The target is a DUSAM domain-containing protein from Rhodospirillales, possibly a single domain of it: MPEHDATTNLDETVRRFIIRYGDDALGEAQRRMHELVDAGDTDGAETWRRVVAAIAAVHTGAGRRGKKLH

The starting binder is a nanobody (VHH): EVQLVESGGGLVQPGGSLRLSCAASGFTLDYYFMYWVRQAPGKGLEWVSEINVDGGTAKYPDSVKGRFTISRDNAKNTLYLQMNSLRPEDTAVYYCAKGTYSGGRPRLDYRGQGTLVTVSS

The site is largely helical. It offers hydrophobic side chains at target Leu26, Met33, Val37 and Val52, interspersed with the polar Gln30, His34 and Arg49. Residues are numbered sequentially along each chain, without an antibody numbering scheme. All structures and outcomes here are computed, so a design's standing reflects its predicted interface and no measured affinity.

In the starting model, the binder's first recognition loop, CDR1, presents an aromatic run of Tyr31, Tyr32 and Phe33 to these helices. Its CDR2 sits against target Arg49, Val52 and Ala53, while CDR3 reaches target Asp23, Leu26 and Gln30. Each design is made from the best one so far, the incumbent, and compared with it.

The first design changes binder tyrosine 32 to leucine and glycine 103 to arginine. The predicted effect is strongly negative. In the incumbent, Tyr32 rests against target His34, and Gly103 of CDR3 grazes target Asp23 and Asp24. The variant has no reliable pose. Arginine might seem suited to those acidic neighbours, but it adds bulk and restricts the backbone, while leucine removes a flat ring. Either substitution could be responsible.

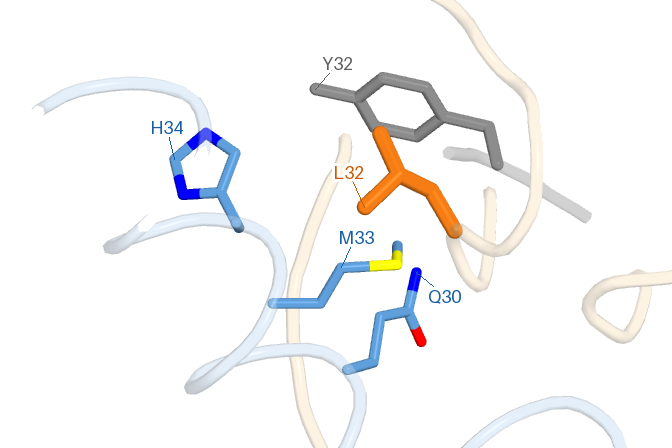
Tyrosine 32 to leucine, with the old side chain in gray, the new one in orange, and target Gln30, Met33 and His34 in blue. Dashes in these pictures mark polar contacts in a single prediction; a bond that most other predictions lack is treated as absent in the text.

Changing binder tyrosine 31 to phenylalanine and phenylalanine 33 to tyrosine has a large negative predicted effect. Tyr31 ordinarily lies among target Met33, Val37, Ala45 and Arg49, and Phe33 covers target Leu26, Val52 and Ala56. With a hydroxyl removed from one ring and added to the other, the binder cannot be placed with confidence. Burying the new hydroxyl on a nonpolar patch may be costly, although this pair does not isolate the cause.

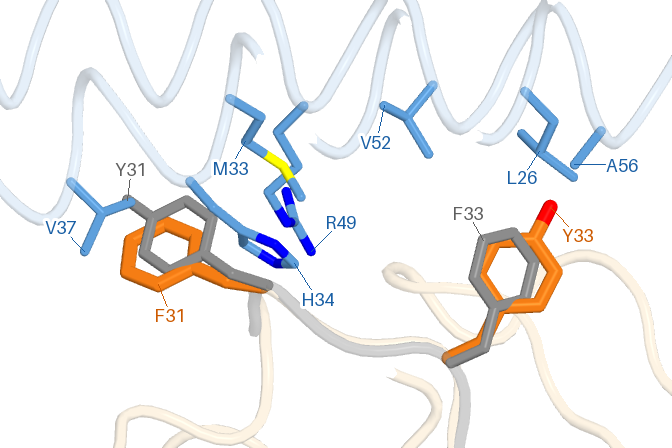
Tyrosine 31 to phenylalanine and phenylalanine 33 to tyrosine, overlaid on the incumbent's pose near target Leu26, Met33, Val37 and Val52.

Binder phenylalanine 33 to proline is combined with asparagine 52 to serine, and the prediction is sharply negative. In the incumbent, Asn52 of CDR2 touches target Ala53 and hydrogen-bonds to its backbone. Serine has a shorter reach, and proline both constrains CDR1 and removes the ring that covers target Leu26. Both are plausible costs, but no dependable complex emerges to distinguish them.

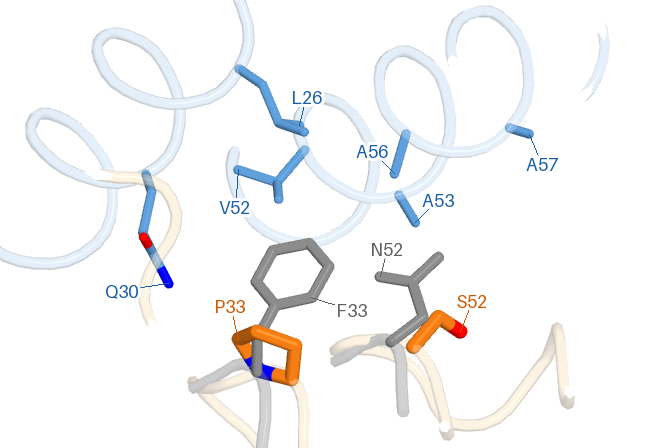
Phenylalanine 33 to proline and asparagine 52 to serine, with target Leu26, Val52, Ala53 and Ala56.

The next design pairs binder tyrosine 31 to phenylalanine with asparagine 52 to aspartate. Its predicted effect is positive. Phe31 keeps the packing against target Met33, Val37, Ala45 and Arg49, along with the backbone hydrogen bond to His34, so these contacts need no hydroxyl. Asp52 gives up the hydrogen bond to target Ala53 and only brushes Ala53 and Ala56. The contacts do not explain the gain, and both substitutions pass into the new incumbent.

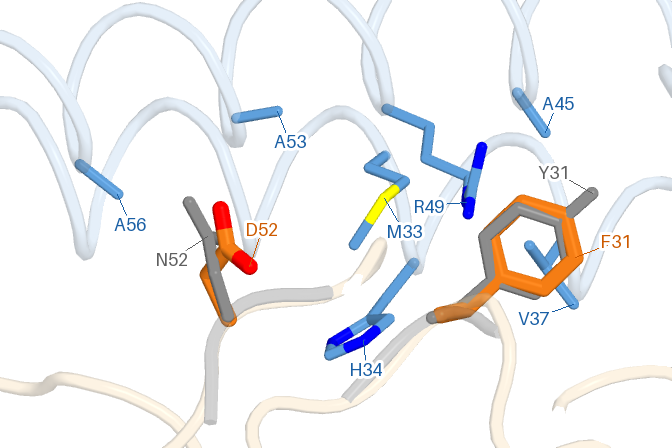
Tyrosine 31 to phenylalanine and asparagine 52 to aspartate, with target Met33, His34, Val37, Arg49 and Ala53.

For binder aspartate 30 to isoleucine, the predicted effect is strongly negative. Asp30 in CDR1 makes a backbone hydrogen bond to target Arg49, whereas the variant finds no convincing placement. Isoleucine has the same backbone groups, so the side chain presumably matters in another way. Its negative charge may complement the arginine, or a branched, hydrophobic replacement may disturb the loop.

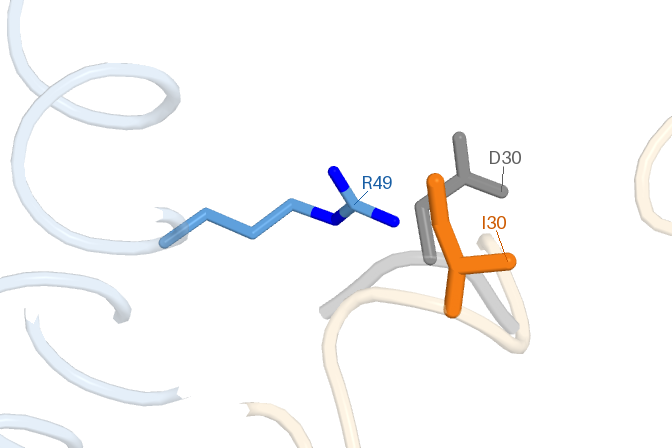
Aspartate 30 to isoleucine, superimposed on the incumbent's pose beside target Arg49.

Binder arginine 107 to valine leaves the prediction essentially unchanged. Neither side chain keeps a consistent contact with the target from this CDR3 position, which probably explains why so large a change in size and charge is tolerated. The incumbent retains Arg107.

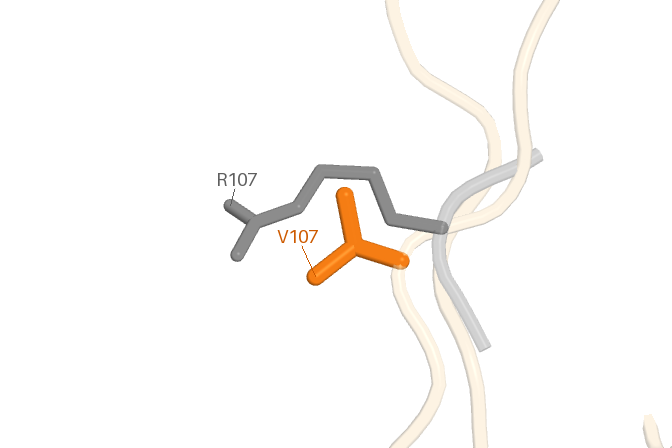
Arginine 107 to valine, with no target residue close enough to draw.

The substitution of binder valine 53 to leucine has a positive predicted effect. Val53 in CDR2 lies against target Arg49, Val52 and Ala53. Leu53 keeps Arg49 and Val52, including the backbone hydrogen bond to Arg49, and exchanges Ala53 for target Met33. The longer side chain probably fills this hydrophobic surface better by reaching the methionine. Elsewhere, binder Phe33 loses contact with target Gln30, and binder Lys59 with target Thr60. Leu53 is nevertheless carried forward.

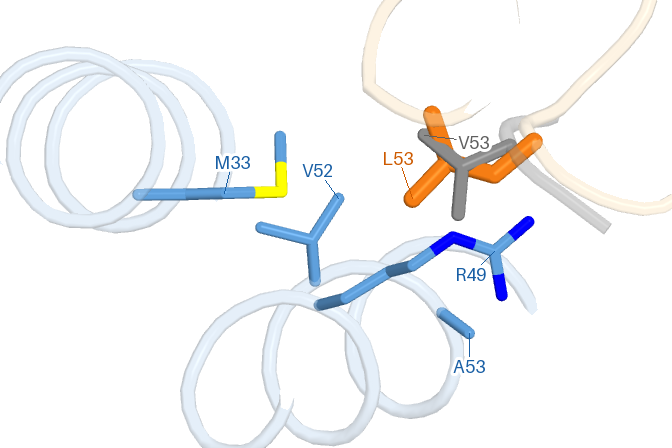
Valine 53 to leucine among target Met33, Arg49, Val52 and Ala53.

With binder phenylalanine 33 to asparagine and tyrosine 101 to tryptophan, the predicted effect is negative and large. Both original rings meet target Leu26, and Tyr101 of CDR3 also makes a backbone hydrogen bond to target Gln30. The variant's position is uncertain. Asparagine would put a polar amide beside the leucine, and tryptophan might crowd the same area, but their contributions cannot be separated.

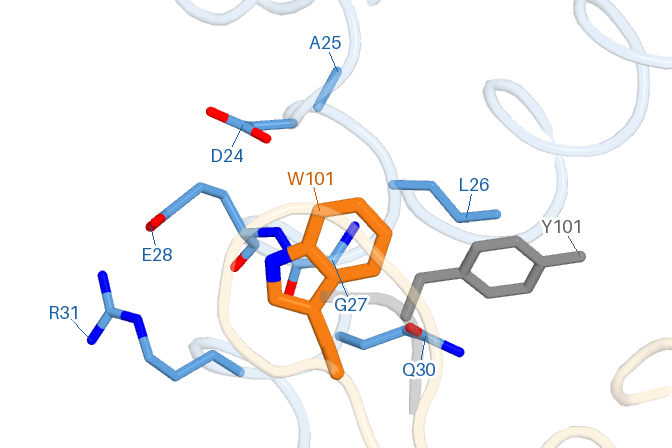
Tyrosine 101 to tryptophan, overlaid on the incumbent's pose near target Leu26, Gly27, Gln30 and Arg31.

Binder tyrosine 32 to isoleucine, made alone, gives a strongly negative prediction. The incumbent's contact between Tyr32 and target His34 gives way to a complex too uncertain to interpret. A flat aromatic ring probably suits the histidine better than a branched aliphatic group does. That reading also fits the earlier design containing Leu32.

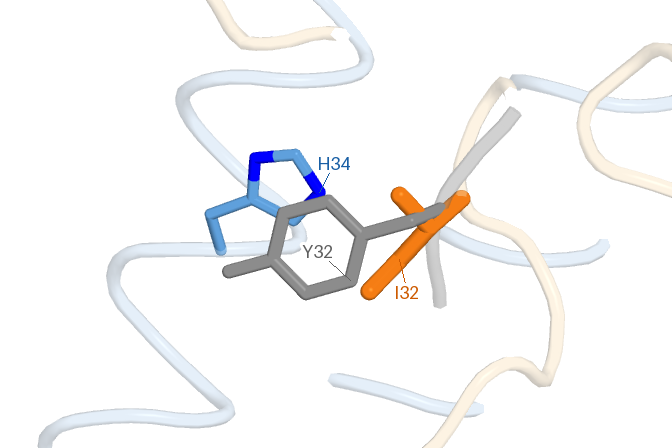
Tyrosine 32 to isoleucine, placed on the incumbent's pose beside target His34.

Another design joins binder phenylalanine 31 to methionine with tyrosine 101 to phenylalanine. The predicted effect is heavily negative, and no trustworthy pose results. Methionine replaces the rigid ring between target Met33, Val37, Ala45 and Arg49 with a flexible chain. Phe101 keeps a ring that could meet target Leu26 but lacks the hydroxyl. The first is the larger chemical change, though that does not establish it as the cause.

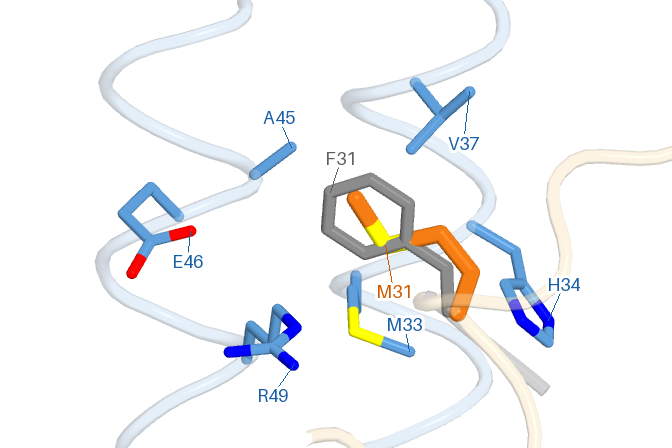
Phenylalanine 31 to methionine among target Met33, His34, Val37, Ala45 and Arg49.

Changing binder tyrosine 101 to arginine has a negative predicted effect. Arg101 still leans on target Leu26 and preserves the backbone hydrogen bond to Gln30. Binder Phe33 regains contact with target Gln30, while binder Thr100 loses target His34. Arginine's aliphatic stem can evidently supply some packing, but a flexible, charged residue may be a poorer partner for leucine than a ring is. Tyr101 stays.

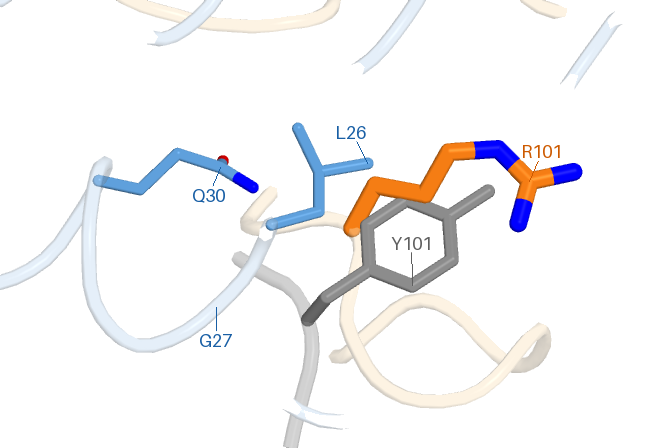
Tyrosine 101 to arginine beside target Leu26, Gly27 and Gln30.

Returning binder phenylalanine 31 to tyrosine is neutral in the prediction. Tyr31 has the same packing partners and the same backbone hydrogen bond to target His34, although binder Thr100 loses its contact with that histidine. The site appears indifferent to the hydroxyl. This suggests that Asp52 supplies the gain in its earlier pairing with Phe31, and Tyr33 the loss in its own, though the surrounding sequence now differs. The incumbent keeps Phe31.

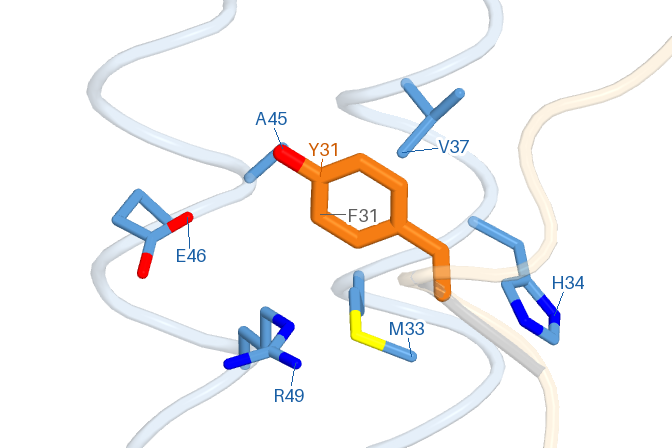
Phenylalanine 31 to tyrosine, with target Met33, His34, Val37, Ala45 and Arg49.

For binder leucine 29 to phenylalanine, the predicted effect is positive. Neither residue holds a steady contact with the target, but the pose shifts. Binder Thr28 now meets target Val37, and binder Gly104 recovers a main-chain hydrogen bond with the backbone of target Asp23, while binder Thr100 leaves target His34. Position 29 commonly points into a nanobody's own fold, so the larger ring may act by adjusting how CDR1 is presented. This design becomes the incumbent.

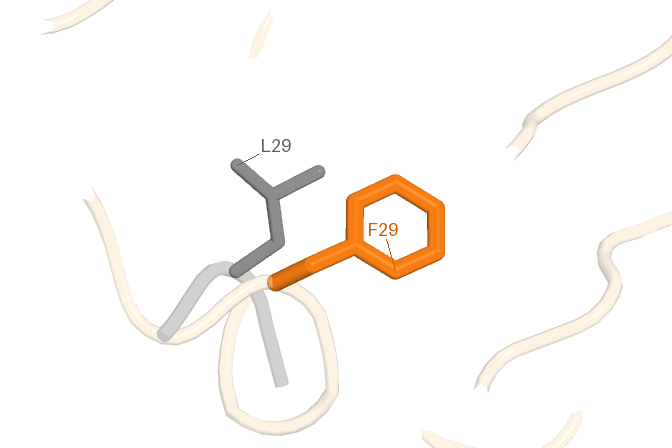
Leucine 29 to phenylalanine, with no target residue within drawing range.

Binder leucine 53 to tyrosine, together with arginine 105 to proline, produces a large negative predicted effect. Leu53 fits against target Met33, Arg49 and Val52, whereas Arg105 has no regular target partner. The variant cannot be positioned reliably. Tyrosine may be too large for the space that accepts valine and leucine, or proline may distort CDR3 without touching the target at all.

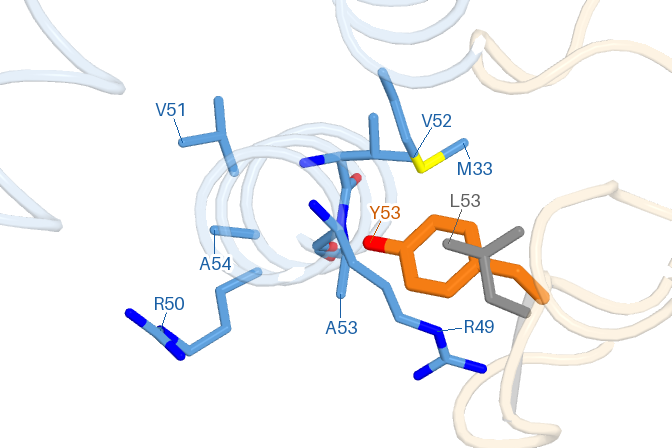
Leucine 53 to tyrosine, superimposed on the incumbent's pose near target Met33, Arg49, Val52 and Ala53.

The predicted effect of binder phenylalanine 31 to isoleucine is strongly negative. Phe31 spans target Met33, Val37, Ala45 and Arg49, and with Ile31 no well-defined complex remains. Hydrophobicity alone therefore seems insufficient. Isoleucine is shorter and branches close to the backbone, so it probably cannot cover the surface that phenylalanine or tyrosine does.

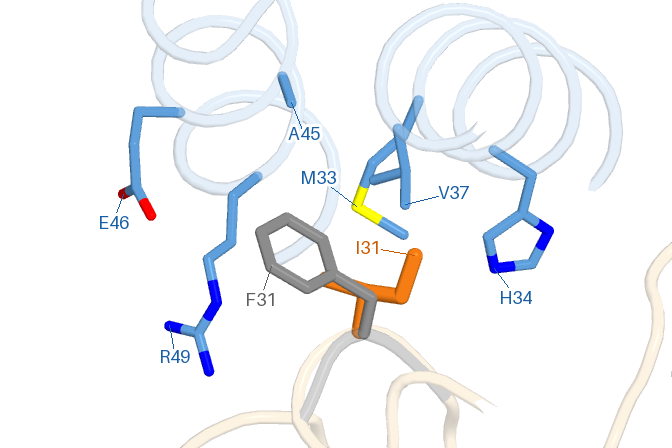
Phenylalanine 31 to isoleucine, overlaid on the incumbent's pose among target Met33, Val37, Ala45 and Arg49.

Combining binder tyrosine 32 to histidine with arginine 105 to glutamine makes no appreciable predicted difference. His32 maintains the packing on target His34, consistent with a preference for a flat ring. The pose shifts, and contacts appear near the target's C terminus: Gln105 skims target Lys68, and binder Val37 and Leu108 meet target Leu69. These additions bring no net advantage, and neither substitution is kept.

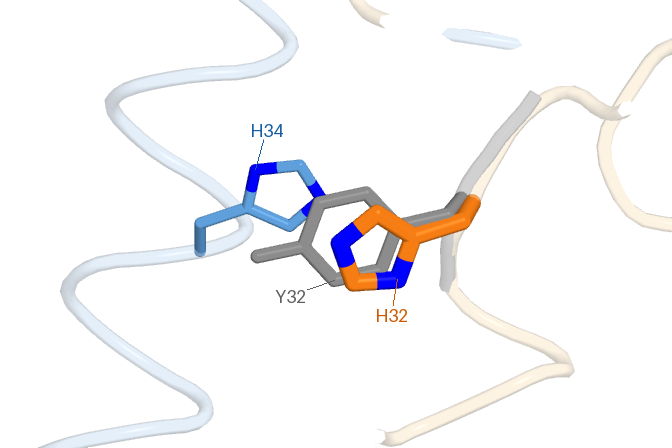
Tyrosine 32 to histidine beside target His34.

Binder phenylalanine 31 to lysine has a strongly negative predicted effect. The ring's seat on target Met33, Val37 and Ala45 has no credible counterpart in the variant, whose pose is unresolved. Lysine would bring a positive charge onto a mostly nonpolar patch, next to target Arg49. Since uncharged isoleucine also fares badly, loss of the ring may be explanation enough.

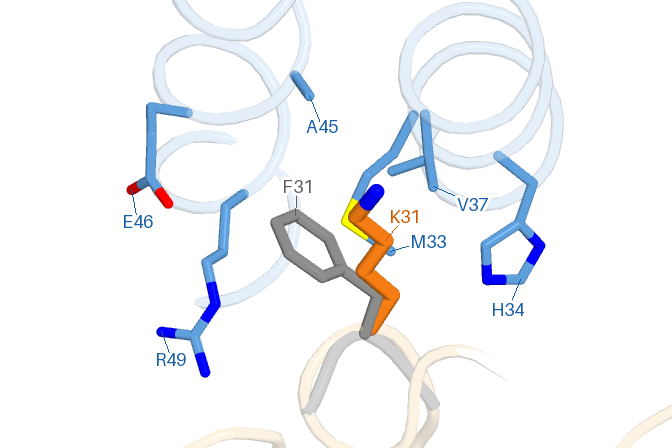
Phenylalanine 31 to lysine, placed on the incumbent's pose among target Met33, Val37, Ala45, Glu46 and Arg49.

The best design overall carries leucine 29 to phenylalanine, tyrosine 31 to phenylalanine, asparagine 52 to aspartate and valine 53 to leucine. Relative to the start, their combined predicted effect is strongly positive, and the interface is modelled with moderate confidence.

Its sequence is: EVQLVESGGGLVQPGGSLRLSCAASGFTFDFYFMYWVRQAPGKGLEWVSEIDLDGGTAKYPDSVKGRFTISRDNAKNTLYLQMNSLRPEDTAVYYCAKGTYSGGRPRLDYRGQGTLVTVSS

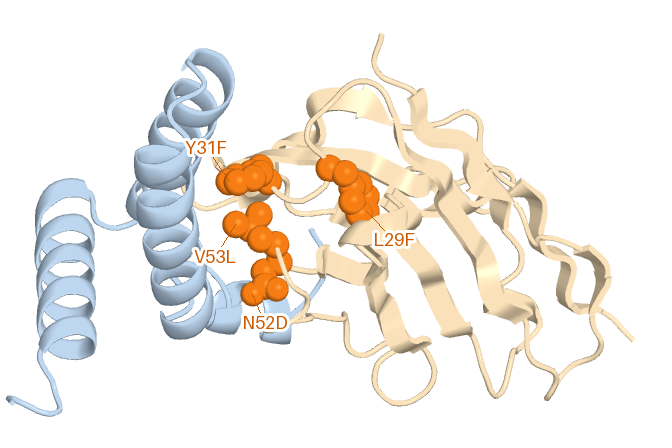
The whole final complex, with the target in pale blue, the binder in pale orange and the side chains that differ from the start as orange spheres.

Against this target, the predictions favor a binder with an aromatic CDR1. Position 31 takes phenylalanine or tyrosine to cover target Met33, Val37, Ala45 and Arg49. Position 32 appears to need a flat ring, tyrosine or histidine, against target His34. Phe33 covers target Leu26, Val52 and Ala56 and is prudently retained, although its replacements all come paired with other substitutions. Asp30 is preferred to isoleucine beside target Arg49, and Phe29 seems to help indirectly.

In CDR2, the predictions favor leucine over valine at position 53, where it reaches target Met33, and less certainly aspartate at position 52. In CDR3, they favor Tyr101 against target Leu26 and Gln30, with binder Gly103 and Gly104 making backbone hydrogen bonds to target Asp24 and Asp23, respectively. Valine at binder position 107 is tolerated without benefit, as is glutamine at 105 alongside His32.

The clearest things to avoid in the binder are isoleucine at positions 30, 31 or 32, lysine at 31 and, less severely, arginine at 101. The modelled site appears to reward side chains that match its shape, with rings along CDR1 and a leucine in CDR2, more than it rewards hydrophobicity as such.